Biochemist: The target is an immunity protein Imm33 domain-containing protein from Bacillota: MKTSSGLGGSVVSNNILKNIGDLKWCIKEEPVNDLDNGWRFLSDIDTEEFLANASNMSVCDWGTIIEIEPAIINIFDMPIGTDITLLSENNKKYFVYTDSGEKVVF

The starting antibody Fv, numbered sequentially along each chain, is: VH: QITLKESGPTLVKPTQTLTLTCTFSGFSVDDPLIVASWIRQPPGKALEWLASIDYLDYKNNNPSLKSRLTVTKDTSKNQVVLTMTNMDPVDTATYYCARENFDYISKEDIFVWGQGTLVTVSS VL: DIQMTQSPSSLSTSVGDRVTITCRASQGIYKGVAWYQQKPGKAPKLLIYAASNLASGVASRFSGSGSGTDFTFTISSLQPEDVATYFCQQDYNETGTFGQGTKLEIK

The predicted pose of the binder on its target:
Amino acid sequence: MKTSSGLGGSVVSNNILKNIGDLKWCIKEEPVNDLDNGWRFLSDIDTEEFLANASNMSVCDWGTIIEIEPAIINIFDMPIGTDITLLSENNKKYFVYTDSGEKVVF
Amino acid sequence: QITLKESGPTLVKPTQTLTLTCTFSGFSVDDPLIVASWIRQPPGKALEWLASIDYLDYKNNNPSLKSRLTVTKDTSKNQVVLTMTNMDPVDTATYYCARENFDYISKEDIFVWGQGTLVTVSS
Amino acid sequence: DIQMTQSPSSLSTSVGDRVTITCRASQGIYKGVAWYQQKPGKAPKLLIYAASNLASGVASRFSGSGSGTDFTFTISSLQPEDVATYFCQQDYNETGTFGQGTKLEIK
Repeated sequence: MKTSSGLGGSVVSNNILKNIGDLKWCIKEEPVNDLDNGWRFLSDIDTEEFLANASNMSVCDWGTIIEIEPAIINIFDMPIGTDITLLSENNKKYFVYTDSGEKVVF
Repeated sequence: QITLKESGPTLVKPTQTLTLTCTFSGFSVDDPLIVASWIRQPPGKALEWLASIDYLDYKNNNPSLKSRLTVTKDTSKNQVVLTMTNMDPVDTATYYCARENFDYISKEDIFVWGQGTLVTVSS
Repeated sequence: DIQMTQSPSSLSTSVGDRVTITCRASQGIYKGVAWYQQKPGKAPKLLIYAASNLASGVASRFSGSGSGTDFTFTISSLQPEDVATYFCQQDYNETGTFGQGTKLEIK
């Protein structure tokens, strides 16, 4: 597992890494080990079938994910159970809570 | 300088089990985001993906062949091994190993192939 | 399984000509297409990934486009060293299915 700045690793859709899809959903789950920061990043094109296959996901350090999608820089400390969606309006990216649509304020 | 080298028998009799080894140089088979794959190409025909194993040991087999295929990784030797049972003359092909780095955005050597090894299955 | 239907199966044209090869996926795969060049007796070489991104060290005369189910690979001005067989591959899911190939020759 690759880590940067001591912030651990996240589970990331291979569609994000392979530049096929864009990072869209960010979910924070209970870490499964000391190197896991709990974050899971899913792409806008991930289907349920795709996500059901563990080989379609990779473990990636926080710094690498920031290089891919800088918008996540402020979400790290959000609580376990966080489920947010990345949106774009007028070239400005922001998060909303997935269930309510309420804007995430930092 | 990333290289991959396939090794194993070049002639196999029908019903025998084929074992091919891919030896990696210039990177570790366990490096983060690395996926090793086996692909074959019958003479004059299309490429056919066979199996893959990633740096976390997750495996996938081509569903049309899955009961015949086993892919394993030997980190101490920096090798990936393909086993294919019950060989038939229609399995005659050039067998390639390949290495993919899933970080397409930050890496230059995204996909690197071995030279391939021709395996002939004849009675 | 996602099938990739490539056309034409062969193409003969002149140095300097524009070459166009197409692939169609049996279902939507967004940008999950790669294009490969294979010369006789050699392993395939990646040219294009994620439908339109040029791989490192690949000449700018090669390009790709498309999304969804229909994808195009183009050589803007054919060179003698471009004689090869070209393959598309879906790279959307784990099975990595290849097209049948297009054999490109010079008249």

Structural biologist: All structures here are computed models, and the binding outcomes are predictions drawn from them, not measurements.

Biochemist: How would you classify the variant with VH F102→L and VL Y30→S?

Structural biologist: Strongly affinity-enhancing, by prediction, so it becomes the current lead. In CDR-L1, the small serine keeps the packing against target I45 and adds a hydrogen bond to the target I20 backbone. In CDR-H3, leucine only brushes target N14 and K18, where phenylalanine packs, while VH E100 gains a salt bridge to that lysine. Less bulk may let these polar groups approach, though neither substitution can take sole credit.

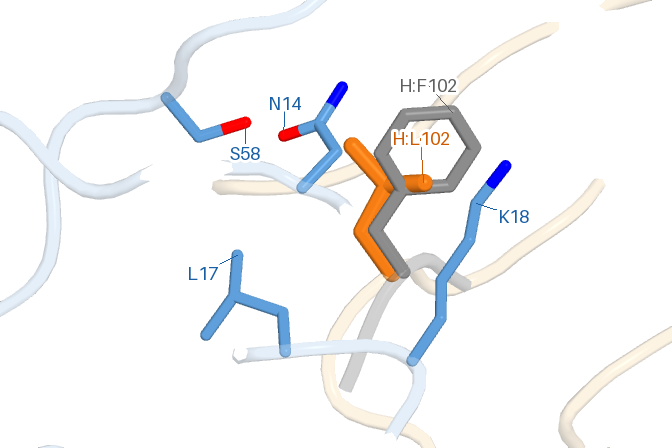
VH F102→L near target N14, L17, K18 and S58, with the old side chain gray, the new orange and target residues blue. Here and below, any dashes link polar atoms that lie close in one sampled model; the text goes by what most predictions agree on, which may be fewer bonds.

Biochemist: Does VH E100→G with VH Y104→T damage the interface?

Structural biologist: Yes, predicted binding suffers. Threonine keeps the backbone pairing with target L17 and adds hydrogen bonds, but glycine gives up the salt bridge to target K18. Losing that charge, the aromatic ring or both may outweigh the additions.

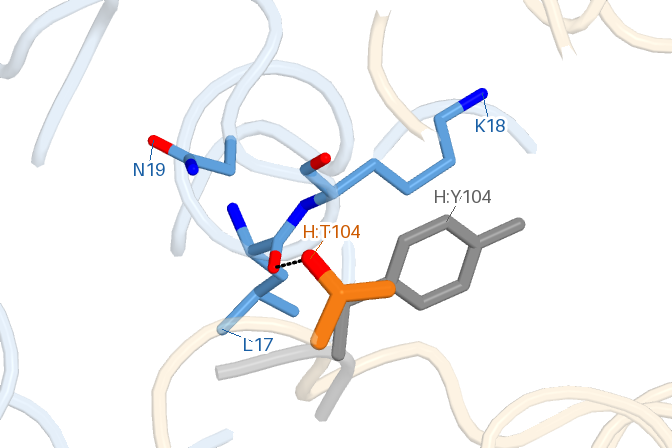
VH Y104→T near target L17, K18 and N19.

Biochemist: Which way does binding move with VH L56→I and VL S30→T?

Structural biologist: Sharply downward in the prediction. Isoleucine loses a faint CDR-H2 contact with target V59, and threonine loses the hydrogen bond to target I20. VH Y58 and VH N60 also lose contacts along target N53 to S55. Both new side chains branch near the backbone, which may disturb the loops.

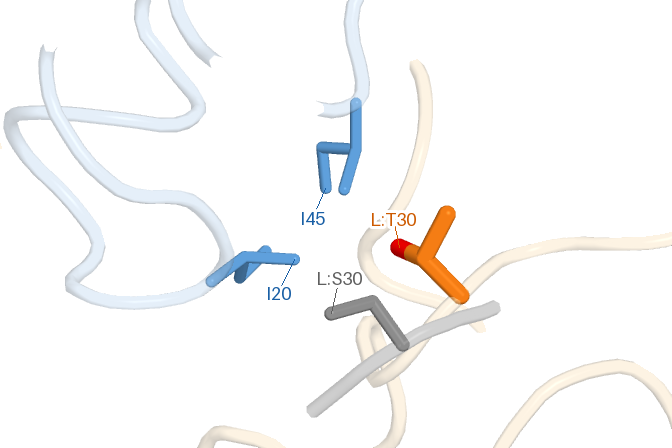
VL S30→T near target I20 and I45.

Biochemist: Evaluate VH L56→W with VH N60→S against the current lead.

Structural biologist: It is expected to underperform badly. In the lead, VH N60 hydrogen-bonds to target N53 and S55. Serine may be too short for that, or tryptophan too bulky near target V59, but this variant has no reliable model to show either.

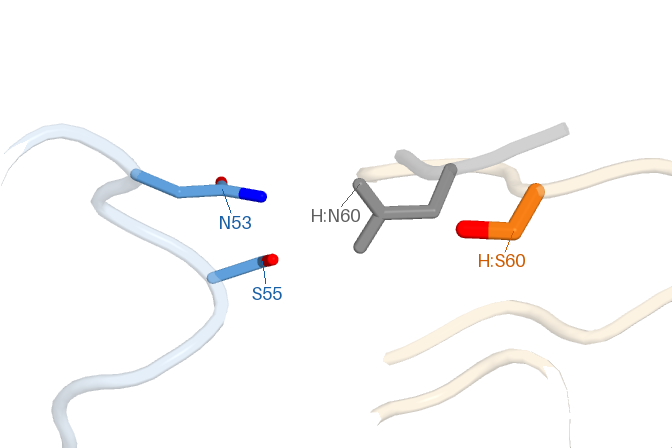
VH N60→S near target N53 and S55.

Biochemist: Imagine the lead with VH L33→Q and VH S106→G. How would affinity compare?

Structural biologist: Predicted affinity is much lower. In CDR-H1, leucine's light contacts around target C60 give way to a hydrogen bond with the target V59 backbone, while glycine drops a faint contact with target E67. Burying a polar amide or loosening CDR-H3 could cost more than that bond returns.

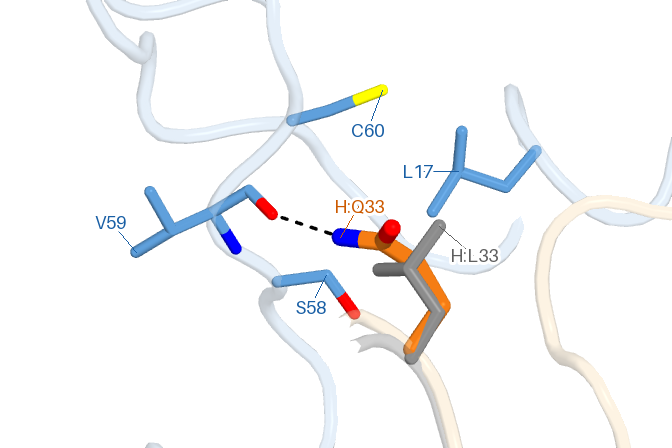
VH L33→Q near target L17, S58, V59 and C60.

Biochemist: Is VL K31→T enhancing, reducing or neutral?

Structural biologist: Affinity-reducing, as modelled. Lysine lies against target I20 and hydrogen-bonds to the target N19 backbone, whereas threonine only grazes both. VL A50 also loses its packing against target N19. Reach probably matters here.

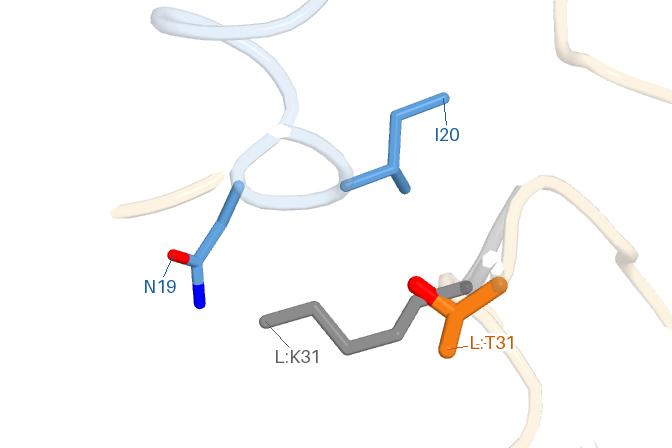
VL K31→T near target N19 and I20.

Biochemist: Would VH I105→Y with VL D91→I harm the interface?

Structural biologist: No, it is predicted to benefit binding, and both substitutions join the lead. Tyrosine keeps the packing against target N19 and I68, extends it to target L17, and hydrogen-bonds to that asparagine. In CDR-L3, isoleucine trades a salt bridge with target K18 for a backbone hydrogen bond and stays against target I20, plausibly a better neighbor for a nonpolar side chain. Either substitution could drive the gain.

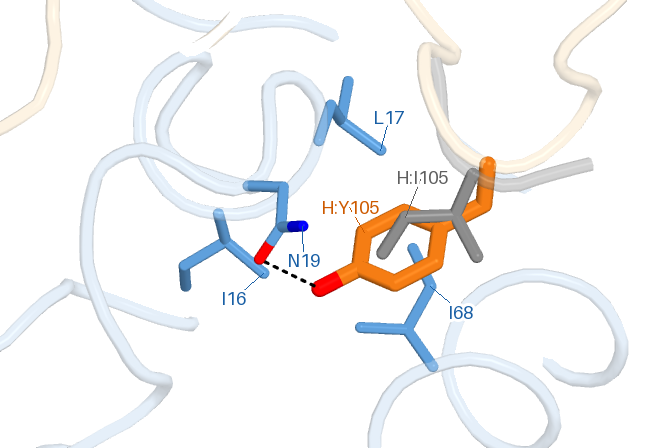
VH I105→Y near target I16, L17, N19 and I68.

Biochemist: In which direction does VH L102→Y take binding?

Structural biologist: Downward, by prediction. Tyrosine packs against target N14 and K18, as the original phenylalanine does, where leucine only skims them. The contacts don't explain the loss, though a ring may crowd this spot.

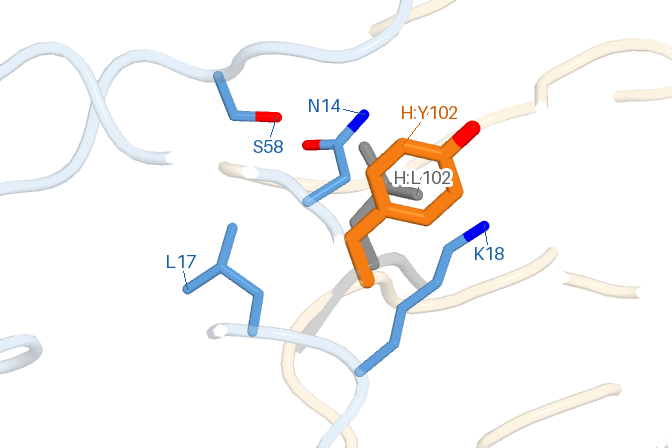
VH L102→Y near target N14, L17, K18 and S58.

Biochemist: How does VH Y104→W with VL Y92→M compare with the lead?

Structural biologist: It falls far short in the prediction. Tryptophan preserves the contacts with target L17 and K18, but methionine only brushes target N15, I45 and F50, where VL Y92 packs. A flexible chain may replace that flat ring poorly, although tryptophan's bulk could also contribute.

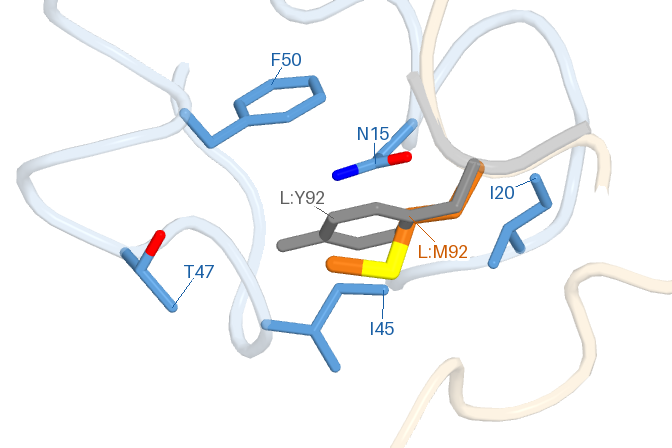
VL Y92→M near target N15, I45 and F50.

Biochemist: Suppose the lead carries VH Y105→S and VL S30→Y. What happens to affinity?

Structural biologist: It is expected to be lower. VH S105 loses the hydrogen bond to target N19 and scarcely reaches target L17 and I68. VL Y30 still meets target I45 but lacks the bond to the target I20 backbone. The ring seems better placed at VH 105, and the serine at VL 30.

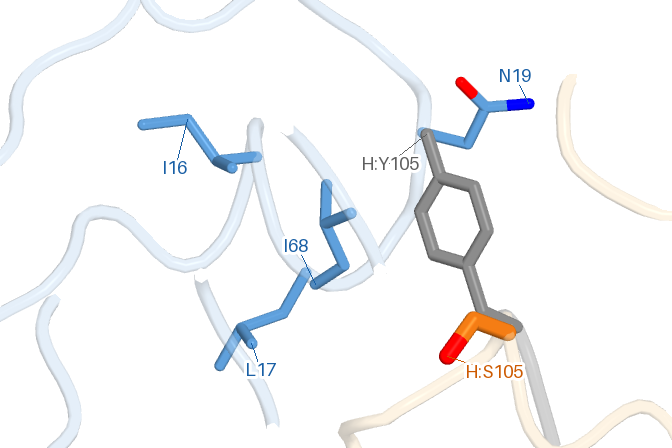
VH Y105→S near target I16, L17, N19 and I68.

Biochemist: Classify the variant with VH L33→V and VL E94→D.

Structural biologist: Predicted to be affinity-reducing. Both side chains shorten. Valine keeps leucine's light contacts, and the VL 94 hydrogen bond moves from target N53 to S55. These small shifts offer no clear explanation.

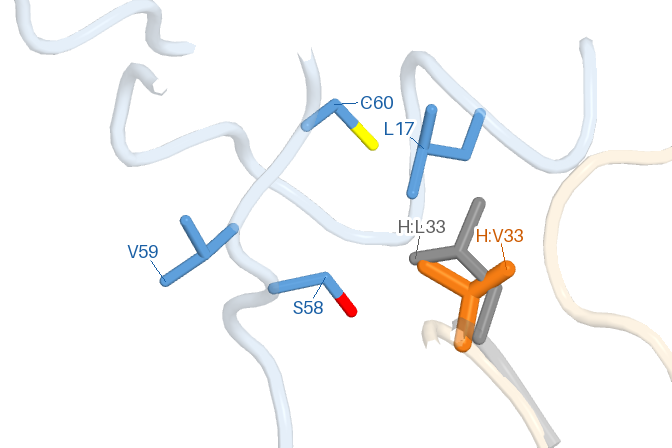
VH L33→V near target L17, S58, V59 and C60.

Biochemist: Can you tell me whether VH Y58→L damages the interface?

Structural biologist: Predicted binding holds, and the lead stays unchanged. Leucine loses the packing against target S55 but keeps target A54, whose methyl group apparently needs no aromatic partner.

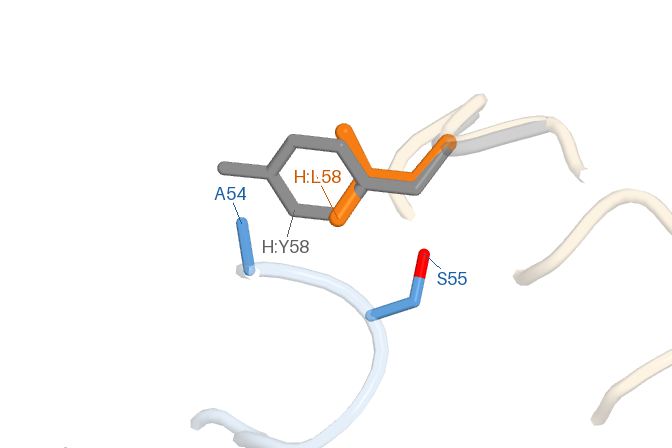
VH Y58→L near target A54 and S55.

Biochemist: Give the direction of any change with VH Y105→W and VL G32→F.

Structural biologist: Steeply downward, as computed. Tryptophan lacks the hydroxyl that may bond to target N19, and phenylalanine adds a ring where glycine sits near target I20. Crowding is plausible, but the modelled arrangement is too uncertain to assign new contacts.

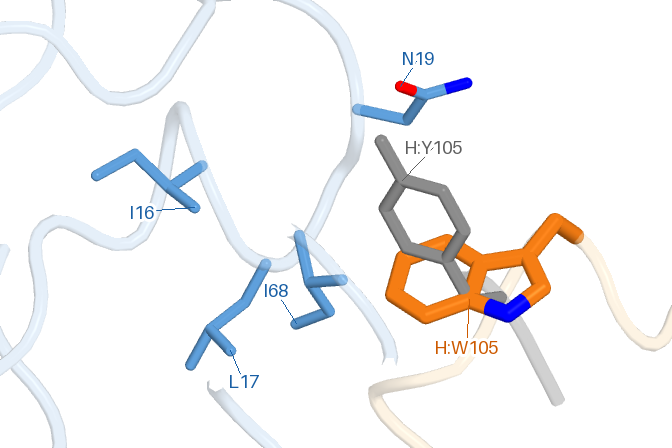
VH Y105→W near target I16, L17, N19 and I68.

Biochemist: Assess VH Y58→L with VH Y104→R against the lead.

Structural biologist: It is predicted to underperform by a wide margin. The leucine is about neutral alone, which points to arginine. Although the backbone pairing with target L17 survives, VH E100 loses its salt bridge to target K18, and VH Y105 its packing against target L17. A positive charge beside that lysine probably upsets the arrangement.

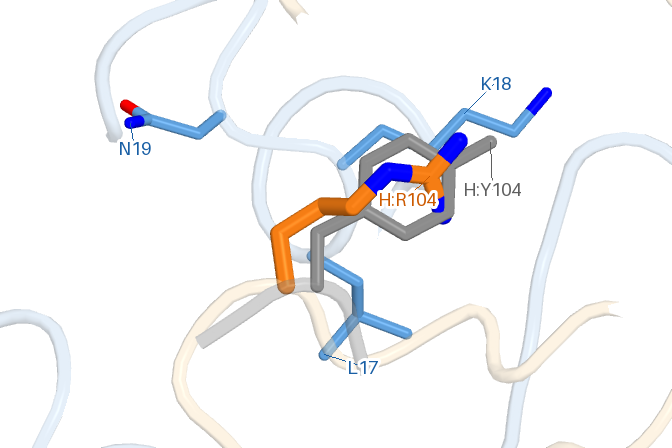
VH Y104→R near target L17, K18 and N19.

Biochemist: Picture a variant differing only by VL E94→P. How does its affinity compare?

Structural biologist: Predicted affinity is higher, making this the current lead. Proline gives up the hydrogen bond to target N53 and only skims target S55 and N56, so contacts don't account for the gain. It may stiffen CDR-L3 in a useful shape.

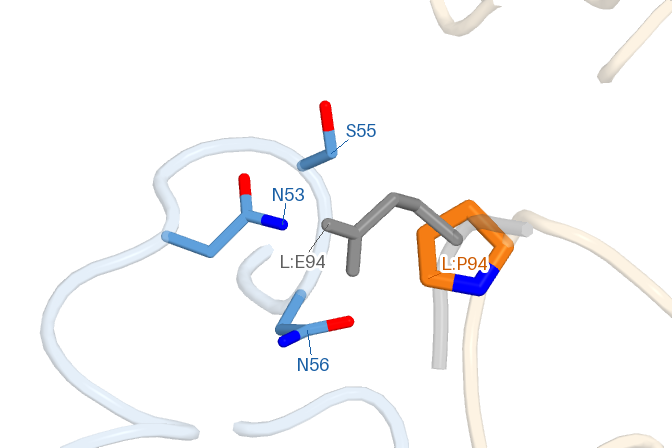
VL E94→P near target N53, S55 and N56.

Biochemist: Which class does VH K59→R fall into?

Structural biologist: Neutral in the prediction, so it isn't carried forward. Lysine just grazes target S55 and arginine makes no lasting contact, suggesting this CDR-H2 side chain contributes little.

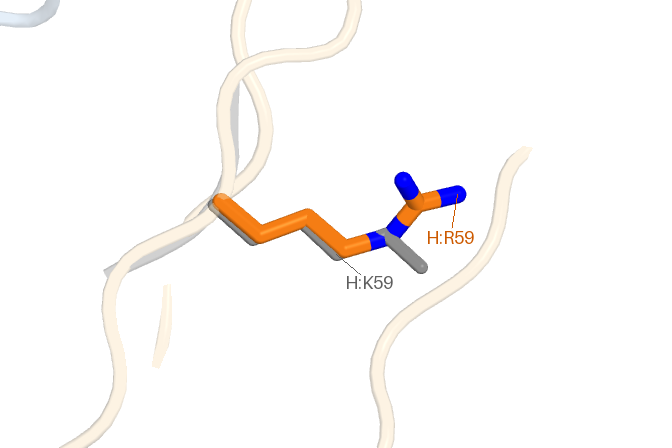
Close-up of VH K59→R.

Biochemist: Does VH L102→Y with VL Y92→L hurt the interface?

Structural biologist: Yes, binding is expected to suffer. VH Y102 again lies against target N14 and K18, while VL L92 keeps target F50 but loses target N15. The VH substitution is unfavorable alone, so the VL share is unclear.

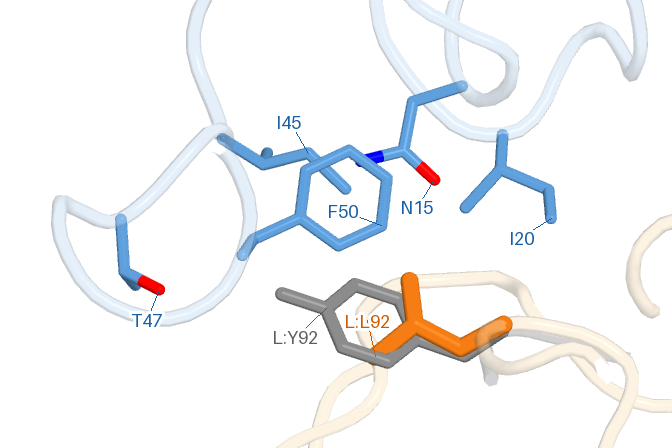
VL Y92→L near target N15, I45 and F50.

Biochemist: Where does binding go with VH Y105→R and VL Y92→H?

Structural biologist: Downward in the model. Arginine gains a salt bridge to target E67 and keeps target I68, but loses target L17 and N19. Histidine retains target F50 without target N15. The new charge pair apparently cannot make up for the two tyrosines.

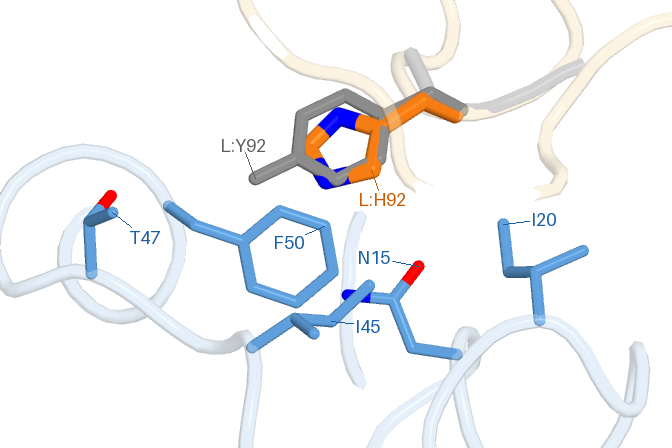
VL Y92→H near target N15, I45 and F50.

Biochemist: Which design ranks best overall?

Structural biologist: The one carrying VH F102→L, VH I105→Y, VL Y30→S, VL D91→I and VL E94→P. Its predicted binding is far better than the starting design's, and its interface is confidently modelled: VH: QITLKESGPTLVKPTQTLTLTCTFSGFSVDDPLIVASWIRQPPGKALEWLASIDYLDYKNNNPSLKSRLTVTKDTSKNQVVLTMTNMDPVDTATYYCARENLDYYSKEDIFVWGQGTLVTVSS VL: DIQMTQSPSSLSTSVGDRVTITCRASQGISKGVAWYQQKPGKAPKLLIYAASNLASGVASRFSGSGSGTDFTFTISSLQPEDVATYFCQQIYNPTGTFGQGTKLEIK

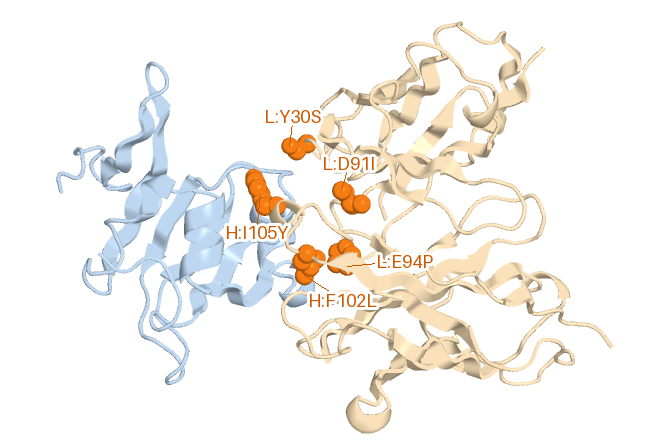
The whole final complex, target pale blue and binder pale orange, with side chains that differ from the start as orange spheres.

Biochemist: What does this target want from a binder?

Structural biologist: The predictions favor a close fit around target L17 to I20. Acidic VH E100 pairs with target K18, VH Y104 packs against that lysine while bonding to the target L17 backbone, and VH Y105 spans target L17, N19 and I68. Small, polar VL S30, long VL K31 and nonpolar VL I91 surround target I20, with aromatic VL Y92 covering target N15 and F50. In CDR-H2, VH Y55 and VH N60 hydrogen-bond to target V59 and S55, while VH 58 accepts tyrosine or leucine. Leucine at VH 102 and proline at VL 94 are favored despite sparse contact.

The predictions disfavor tyrosine at VH 102, threonine at VL 31 and arginine at VH 104. With less certainty, because the substitutions come in pairs, they also argue against removing the VH 100 charge, enlarging VL 30 or VL 32, and replacing VH L33, VH L56, VH Y105 or VL Y92.